Q: How does an antibody grip a surface that mixes aromatic rings, which favor burial, with arginines and lysines, which need water or polar partners? The target is an HTH lysR-type domain-containing protein from Burkholderiales, possibly just one domain of it.

Target: MSPGFSYRHLYYFWVVAKEGGMARAAERLGMAVQTVSTQVRELERSLGYALLKPAGRGVVLTDAGLAAMRQAEQIFQRACQKFCV

Starting antibody Fv: VH: QVQLQESGPGLVKPSETLSLTCTVSGGSSSNLLVSWVRQPPGKGLEWIGYISDSGNTNYNPSLKSRLTISVDMSKSQFSLTLSSATAADTAVYYCARIDQISGGGTMEYWGQGTLVTVSS VL: DIVMTQSPLSLPVTPGEPASISCRSSQSLQFSEGLYLLAWYLQKPGQSPQLLIYLADLRASGVPDRFSGSGSGTDFTLKISRVEAEDVGVYYCMQALQPPYTFGQGTRLEIK

This is the structural model for those sequences.
Amino acid sequence: MSPGFSYRHLYYFWVVAKEGGMARAAERLGMAVQTVSTQVRELERSLGYALLKPAGRGVVLTDAGLAAMRQAEQIFQRACQKFCV
Amino acid sequence: QVQLQESGPGLVKPSETLSLTCTVSGGSSSNLLVSWVRQPPGKGLEWIGYISDSGNTNYNPSLKSRLTISVDMSKSQFSLTLSSATAADTAVYYCARIDQISGGGTMEYWGQGTLVTVSS
Amino acid sequence: DIVMTQSPLSLPVTPGEPASISCRSSQSLQFSEGLYLLAWYLQKPGQSPQLLIYLADLRASGVPDRFSGSGSGTDFTLKISRVEAEDVGVYYCMQALQPPYTFGQGTRLEIK
């Protein structure tokens, strides 16, 4: 089944969620914060749901974001499934 | 900041056991995956194996019969032993941390390396 | 085992000029659509390897933007837009997809 979203956009979202914010994710990825933010917005547009919401100075996952995060973990941890988590 | 440091004797006699320790500091102590890599002088890199903080291992099949990797998380120490050493085991030995974000077996943080010479 | 093959093995370069290193894998490094588990390392003289590129095209922290990675499937390229004296060393590609993780033979970059 072809996904209705980019795996690369999902990867950037996954990093944002794991790092707990756009700025930390951007630093980890070697990208500008605006670029990371744009990639996550592209994913949200593709899925039709917001995945993040503001929480103080950072972000937290929406309910859709939690579901997407679980899916992303299964996808991106598969090659190192027993050893990379 | 993540730091790794290898230690052990620089000289090992043939047929004896090569033993090394890697001490890891900085970074998260959870989901810690430490890899060992060696490089014979003037030659390329060979992955030896890895171990997780929970003790799960994966060994290069080329070395598996002689290889043990272990962890003592109370000391953040990762140990490598290679039995029945020969001159072919002479190399610089590195420990490195596999980084989850970089993906798969990608090693982002490396120790300085320590030369082990197998000679009589 | 996945075999990694680099070319050239020796790369003399005039400072300020571009450099390009090729890496080919014996099987696809695709982890998921559009994502390839290929890393590039630089080992400067007397130093440990350092990560330059991960996921085929993302720069590691602190790596200058003159370094870029590209490629897909089994064919990957590292490019240096303008070689500097500090770039001297041996460049390795590595497949990070599955154990045993395997390296290319290395490309020695030298200033001529």

A: It has to balance packing against polar pairing. All structures and binding effects here are computed, not measured. Numbering runs sequentially along each chain, without an antibody scheme. Binder residues are marked heavy or light; the rest are the target's.

Q: Heavy Y50 rests on F83, and light L35 on Y7, R8 and F76. Is the predicted effect of heavy Y50A/light L35D on affinity positive, negative or null?

A: Negative. No reliable pose emerges, but both mutations remove packing surface, a plausible cost.

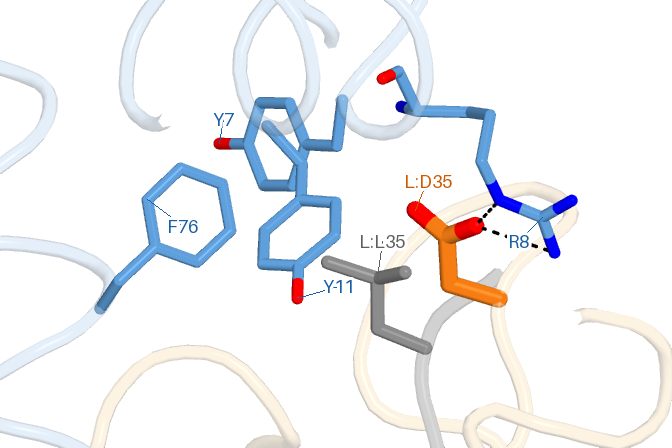
Light L35D near target Y7, R8 and F76, with the old side chain gray, the new one orange and the target blue. Throughout, dashed lines are the polar contacts of just the one model drawn; the text goes by what most predictions agree on, which may be fewer bonds.

Q: Light E33 lies against Y7. Does light E33D weaken or strengthen modelled binding?

A: It weakens it. The charge is unchanged, and the uncertain pose leaves the loss unexplained.

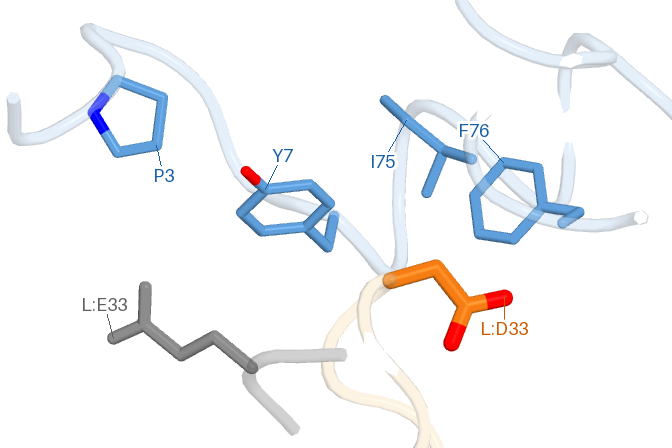
Light E33D, laid onto the earlier pose, near target Y7 and F76.

Q: Heavy Q100 touches W14, and light L55 touches Y11. Can heavy Q100D/light L55I be regarded as beneficial for predicted engagement?

A: No, it is detrimental. Without a trustworthy pose, neither the added charge nor the altered branching can be blamed.

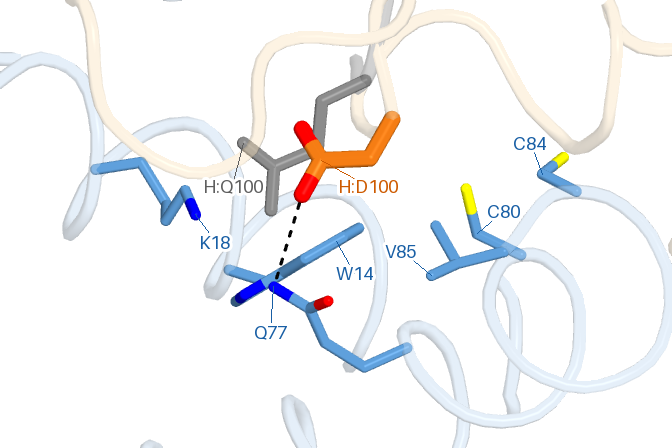
Heavy Q100D near target W14, K18 and Q77.

Q: Light F31 contacts I75, F76, R78 and A79, light L35 sits by Y7, R8 and F76, and light Y101 grazes C80. What is the expected effect of light F31M/L35G/Y101K on affinity?

A: Negative. The placement is unresolved, though losing two rings and a leucine probably costs packing.

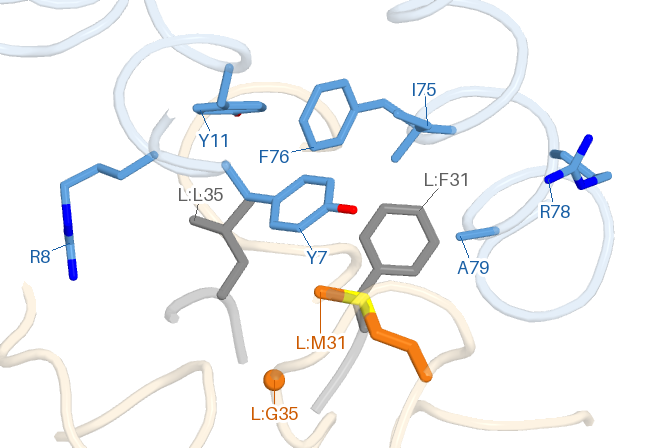
Light F31M/L35G near target Y7, I75 and F76.

Q: Heavy L33 meets F83, while heavy I101 touches W14 and R28 and hydrogen-bonds through its backbone to Y11. Does heavy L33F/I101P weaken or strengthen predicted binding?

A: It weakens it, with no dependable pose. Proline lacks a backbone NH and restricts the loop, which may contribute.

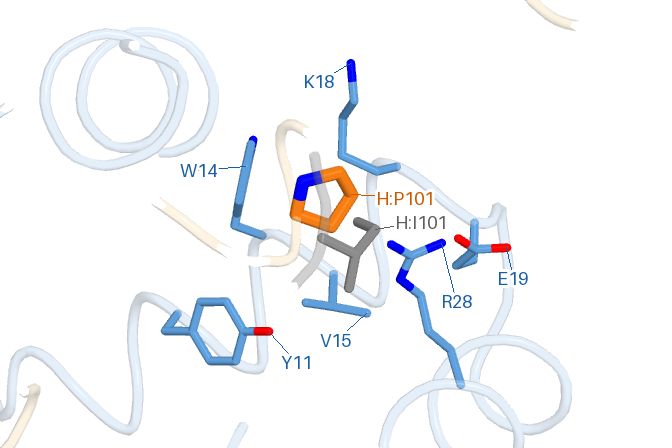
Heavy I101P near target Y11, W14 and R28.

Q: Heavy N31 has no lasting contact, and heavy G104 skims C80. Is heavy N31T/G104Y expected to benefit engagement?

A: No, it is detrimental. The geometry is uncertain; perhaps a ring fits poorly where glycine sits in CDR-H3.

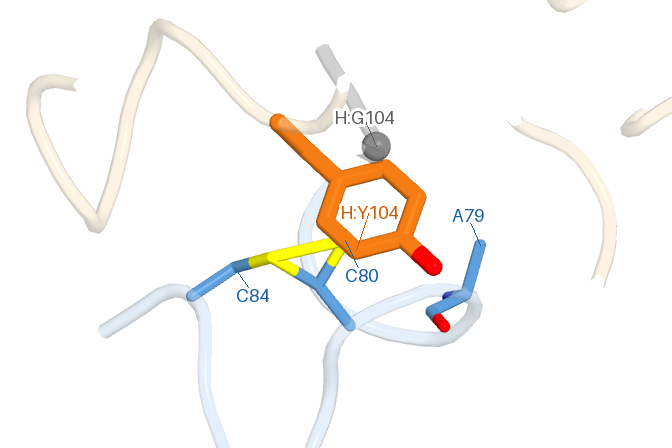
Heavy G104Y, laid onto the earlier pose, near target A79, C80 and C84.

Q: Heavy G105 lacks a stable contact, light L35 touches Y7, R8 and F76, and light Y54 hydrogen-bonds to the R28 backbone. How does heavy G105N with light L35Y/Y54S affect computed affinity?

A: Negatively. With three mutations and no settled pose, the cause stays open.

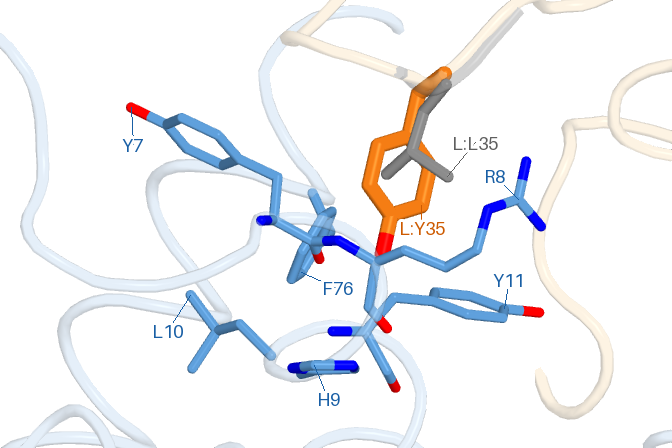
Light L35Y, laid onto the earlier pose, near target Y7, R8 and F76.

Q: Heavy Y50 meets F83, and the light G34 backbone hydrogen-bonds to R8. Does heavy Y50F/light G34Y weaken or strengthen modelled binding?

A: It weakens it, so the start remains the working design. No reliable pose distinguishes the lost hydroxyl from the added bulk.

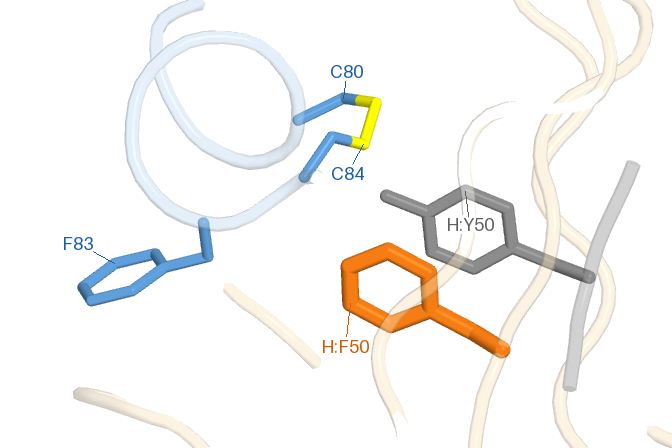
Heavy Y50F near target C80, F83 and C84.

Q: Heavy S102, in CDR-H3, makes no consistent contact. Can heavy S102R be regarded as beneficial for predicted engagement?

A: Yes, and it enters the working design. The arginine lies against R28 and hydrogen-bonds to its backbone, apparently outweighing the nearby like charge. Light Y54 and light S61 gain bonds to the L29 and E27 backbones, respectively, and light P99 reaches F83.

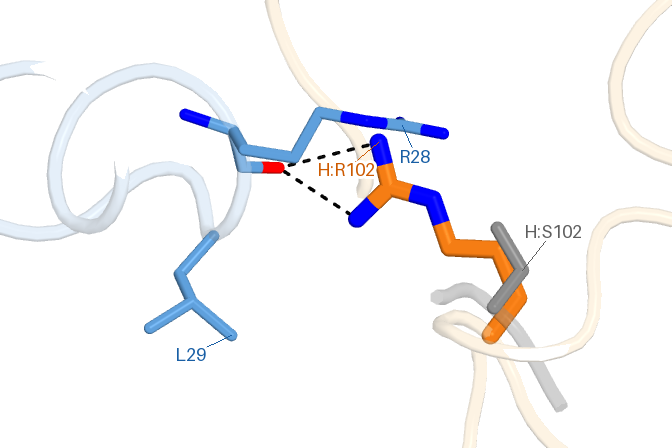
Heavy S102R near target R28 and L29.

Q: Heavy Q100 now only brushes W14, Q77 and V85, light E33 touches Y7, and light G34 bonds to R8. Is the computed effect of heavy Q100K with light E33D/G34D on affinity positive, negative or null?

A: Positive, and all three carry forward. Heavy K100 runs along Q77, R78 and A79, hydrogen-bonding to the last two backbones. Light D34 keeps the R8 bond, packs there, and adds bonds to S6 and the R8 backbone. Light D33 loses Y7. Since light E33D alone is unfavorable earlier, its companions probably supply the gain, though neither is isolated.

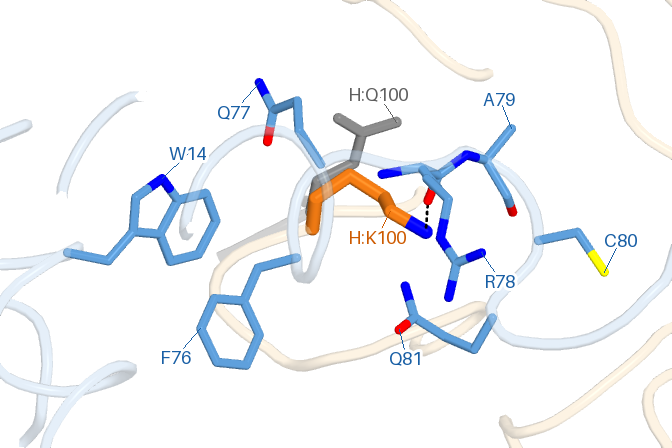
Heavy Q100K near target Q77, R78 and A79.

Q: Heavy N31 grazes Q77, light Y54 bonds to the L29 backbone, and light R59 skims L29 and G30. Does heavy N31Q with light Y54W/R59L weaken or strengthen predicted binding?

A: It weakens it greatly. Light W54 leans on Y11 and L29 without that bond, and the other two hold no contact. The pose shifts and heavy K100 loses its packing, perhaps because the larger ring cannot replace tyrosine's hydroxyl.

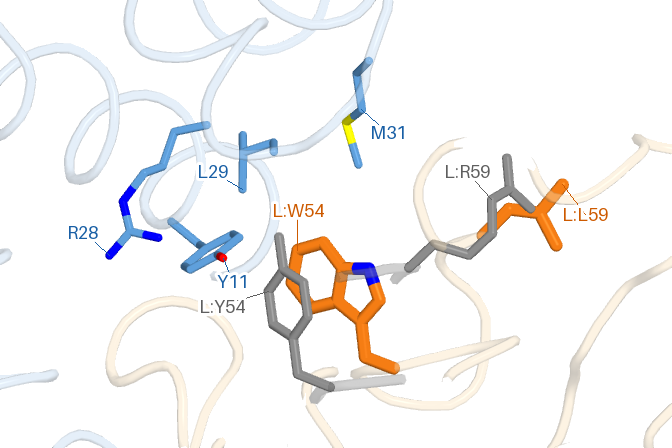
Light Y54W/R59L near target Y11, R28 and L29.

Q: Heavy D99 forms a salt bridge with R28. Is heavy D99L beneficial for modelled engagement?

A: No, it is strongly detrimental. Leucine hardly reaches R28, the binder moves, and heavy K100 stops packing against Q77, R78 and A79. This single mutation suggests that the charge pair positions CDR-H3.

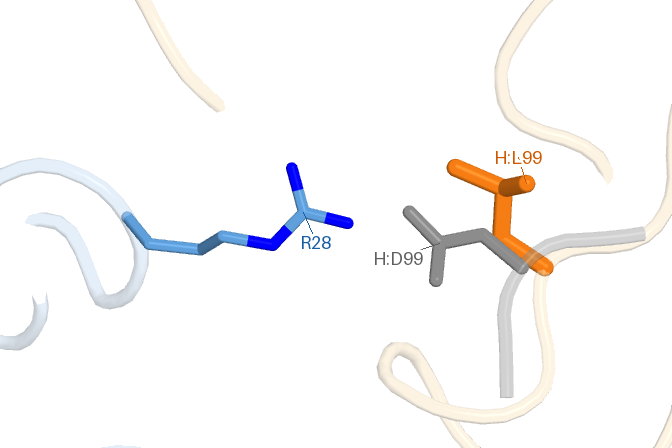
Heavy D99L near target R28.

Q: Light R59 brushes L29 and G30, and light Y101 now hydrogen-bonds to the A79 backbone. What does light R59W/Y101D do to expected affinity?

A: The effect is sharply negative. There is no credible pose, so contacts cannot explain it.

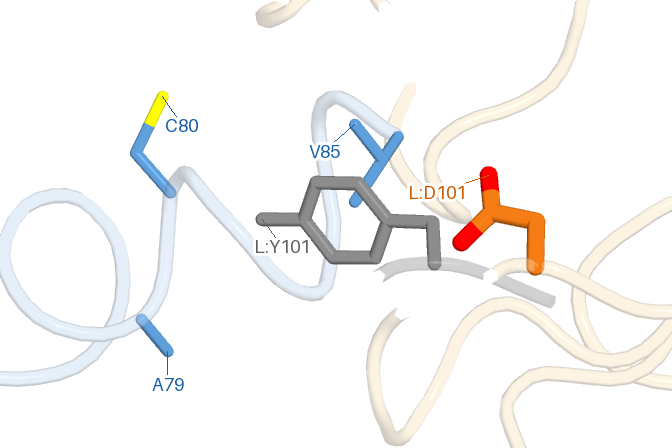
Light Y101D near target A79, C80 and V85.

Q: Light L37 touches Q81, and light Y54, in the framework, bonds to the L29 backbone. Does light L37P/Y54S weaken or strengthen computed binding?

A: It weakens it severely. Both positions lose contact, as does light F31 with Q81. Serine is probably too short for the bond, and proline may distort CDR-L1.

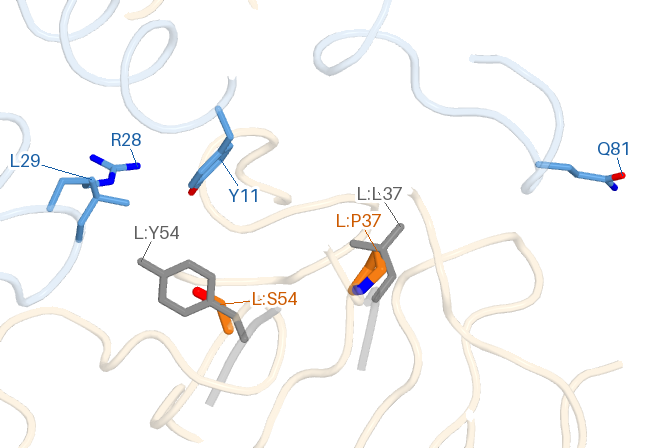
Light L37P/Y54S near target Y11, L29 and Q81.

Q: Heavy N31 skims Q77, and light S32 rests on Y7. Can heavy N31R/light S32G be regarded as beneficial for predicted engagement?

A: Yes, and both join the working design. Heavy R31 has no stable contact and light G32 only grazes Y7, but light F31 now packs against Y7, while light D33 and light D34 bond to its backbone. Glycine may let the loop settle, though the credit cannot be divided. The light Y101 bond to A79 disappears, so it seems dispensable.

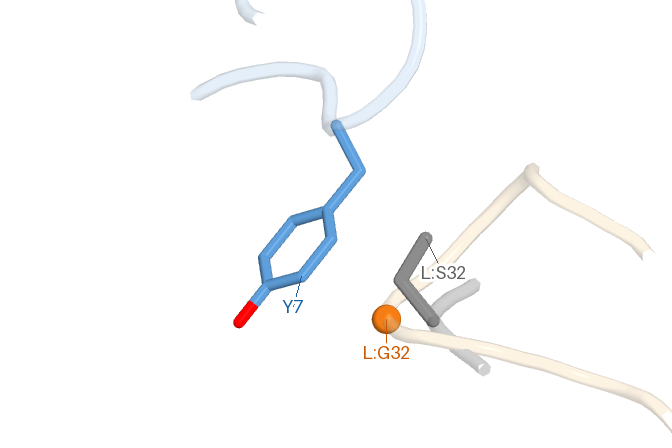
Light S32G near target Y7.

Q: Heavy L33 now just brushes A79. Is the modelled effect of heavy L33T on affinity positive, negative or null?

A: Negative. Threonine gains a hydrogen bond to the V85 backbone, but heavy K100 loses its bonds to R78 and A79, apparently a poor trade.

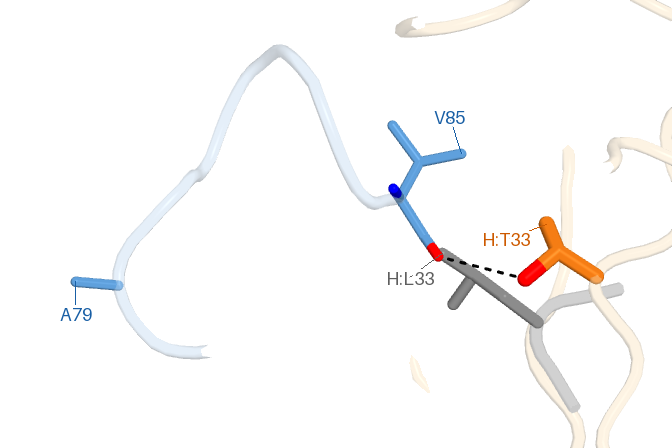
Heavy L33T near target A79 and V85.

Q: Heavy I101 bonds to Y11 and touches W14, K18 and R28, while light F31 sits among Y7, I75, F76 and Q81. Does heavy I101V/light F31G weaken or strengthen predicted binding?

A: It weakens it greatly. Valine keeps Y11 and R28 but exchanges W14 and K18 for V15, and glycine merely grazes F83. Lost hydrophobic packing, at either position or both, is the likely cause.

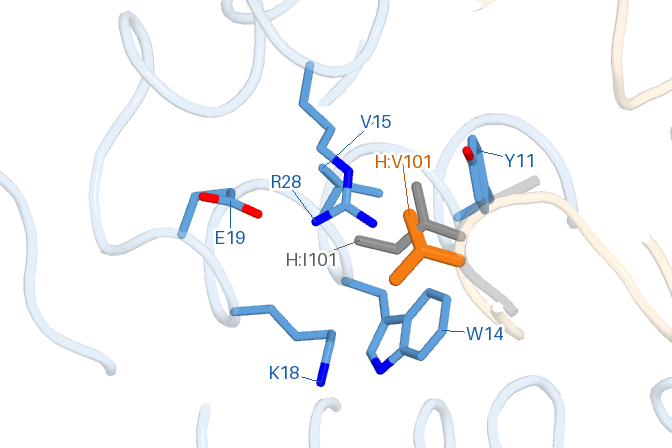
Heavy I101V near target Y11, W14, V15 and R28.

Q: Heavy D99 pairs with R28, heavy K100 holds Q77 through A79, and light L35 touches Y7, R8 and F76. Is heavy D99M/K100P with light L35F expected to benefit engagement?

A: No, it is highly detrimental. Methionine scarcely meets R28, proline retains only Q77, and phenylalanine swaps Y7 for Y11. Losing the salt bridge and the backbone bonds probably matters most.

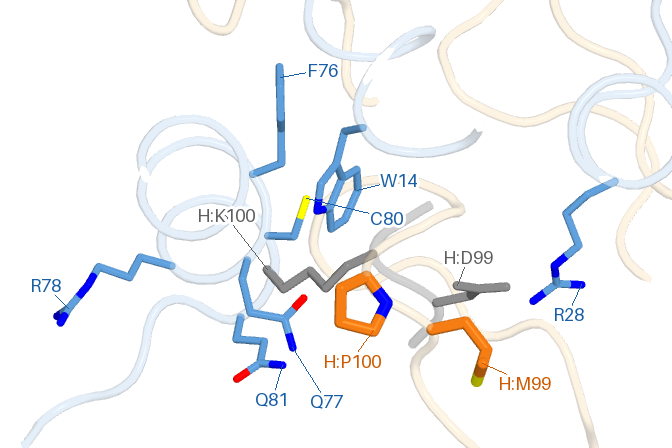
Heavy D99M/K100P near target R28, Q77 and R78.

Q: Which design comes out best overall?

A: The one carrying heavy N31R/Q100K/S102R and light S32G/E33D/G34D. It is predicted to bind far better than the start, with a confidently modelled interface.

Final design: VH: QVQLQESGPGLVKPSETLSLTCTVSGGSSSRLLVSWVRQPPGKGLEWIGYISDSGNTNYNPSLKSRLTISVDMSKSQFSLTLSSATAADTAVYYCARIDKIRGGGTMEYWGQGTLVTVSS VL: DIVMTQSPLSLPVTPGEPASISCRSSQSLQFGDDLYLLAWYLQKPGQSPQLLIYLADLRASGVPDRFSGSGSGTDFTLKISRVEAEDVGVYYCMQALQPPYTFGQGTRLEIK

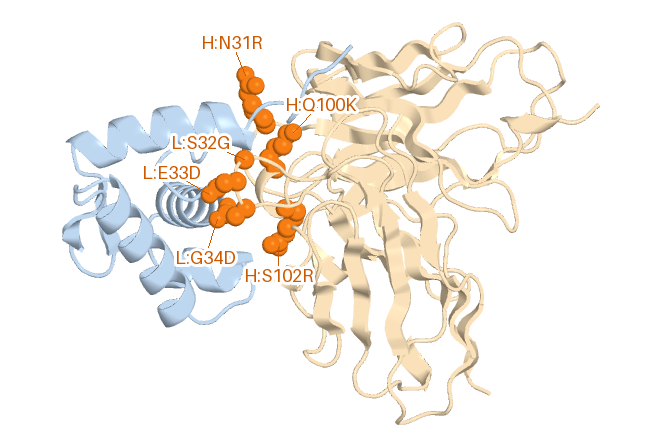
The whole final complex, with the target pale blue, the binder pale orange and side chains that differ from the start as orange spheres.

Q: What does this target want from a binder?

A: The predictions favor a CDR-H3 with an acid at heavy 99 for R28, a substantial hydrophobe at heavy 101 for W14, and long basic side chains at heavy 100 and 102 that reach target backbone around R78 and R28. Single mutations support heavy 99 and 102 most directly.

On the light chain, they favor a ring at light 31 and leucine at light 35 against Y7 and F76, possibly helped by glycine at light 32. Aspartates at light 34 and 57 suit the region around R8, and tyrosine at light 54 reaches the L29 backbone. Support here comes from combined mutations or contacts alone.

They disfavor removing the acid facing R28, shrinking the hydrophobic contacts, putting proline into the contacting loops, and gaining a peripheral hydrogen bond at the expense of those from heavy K100.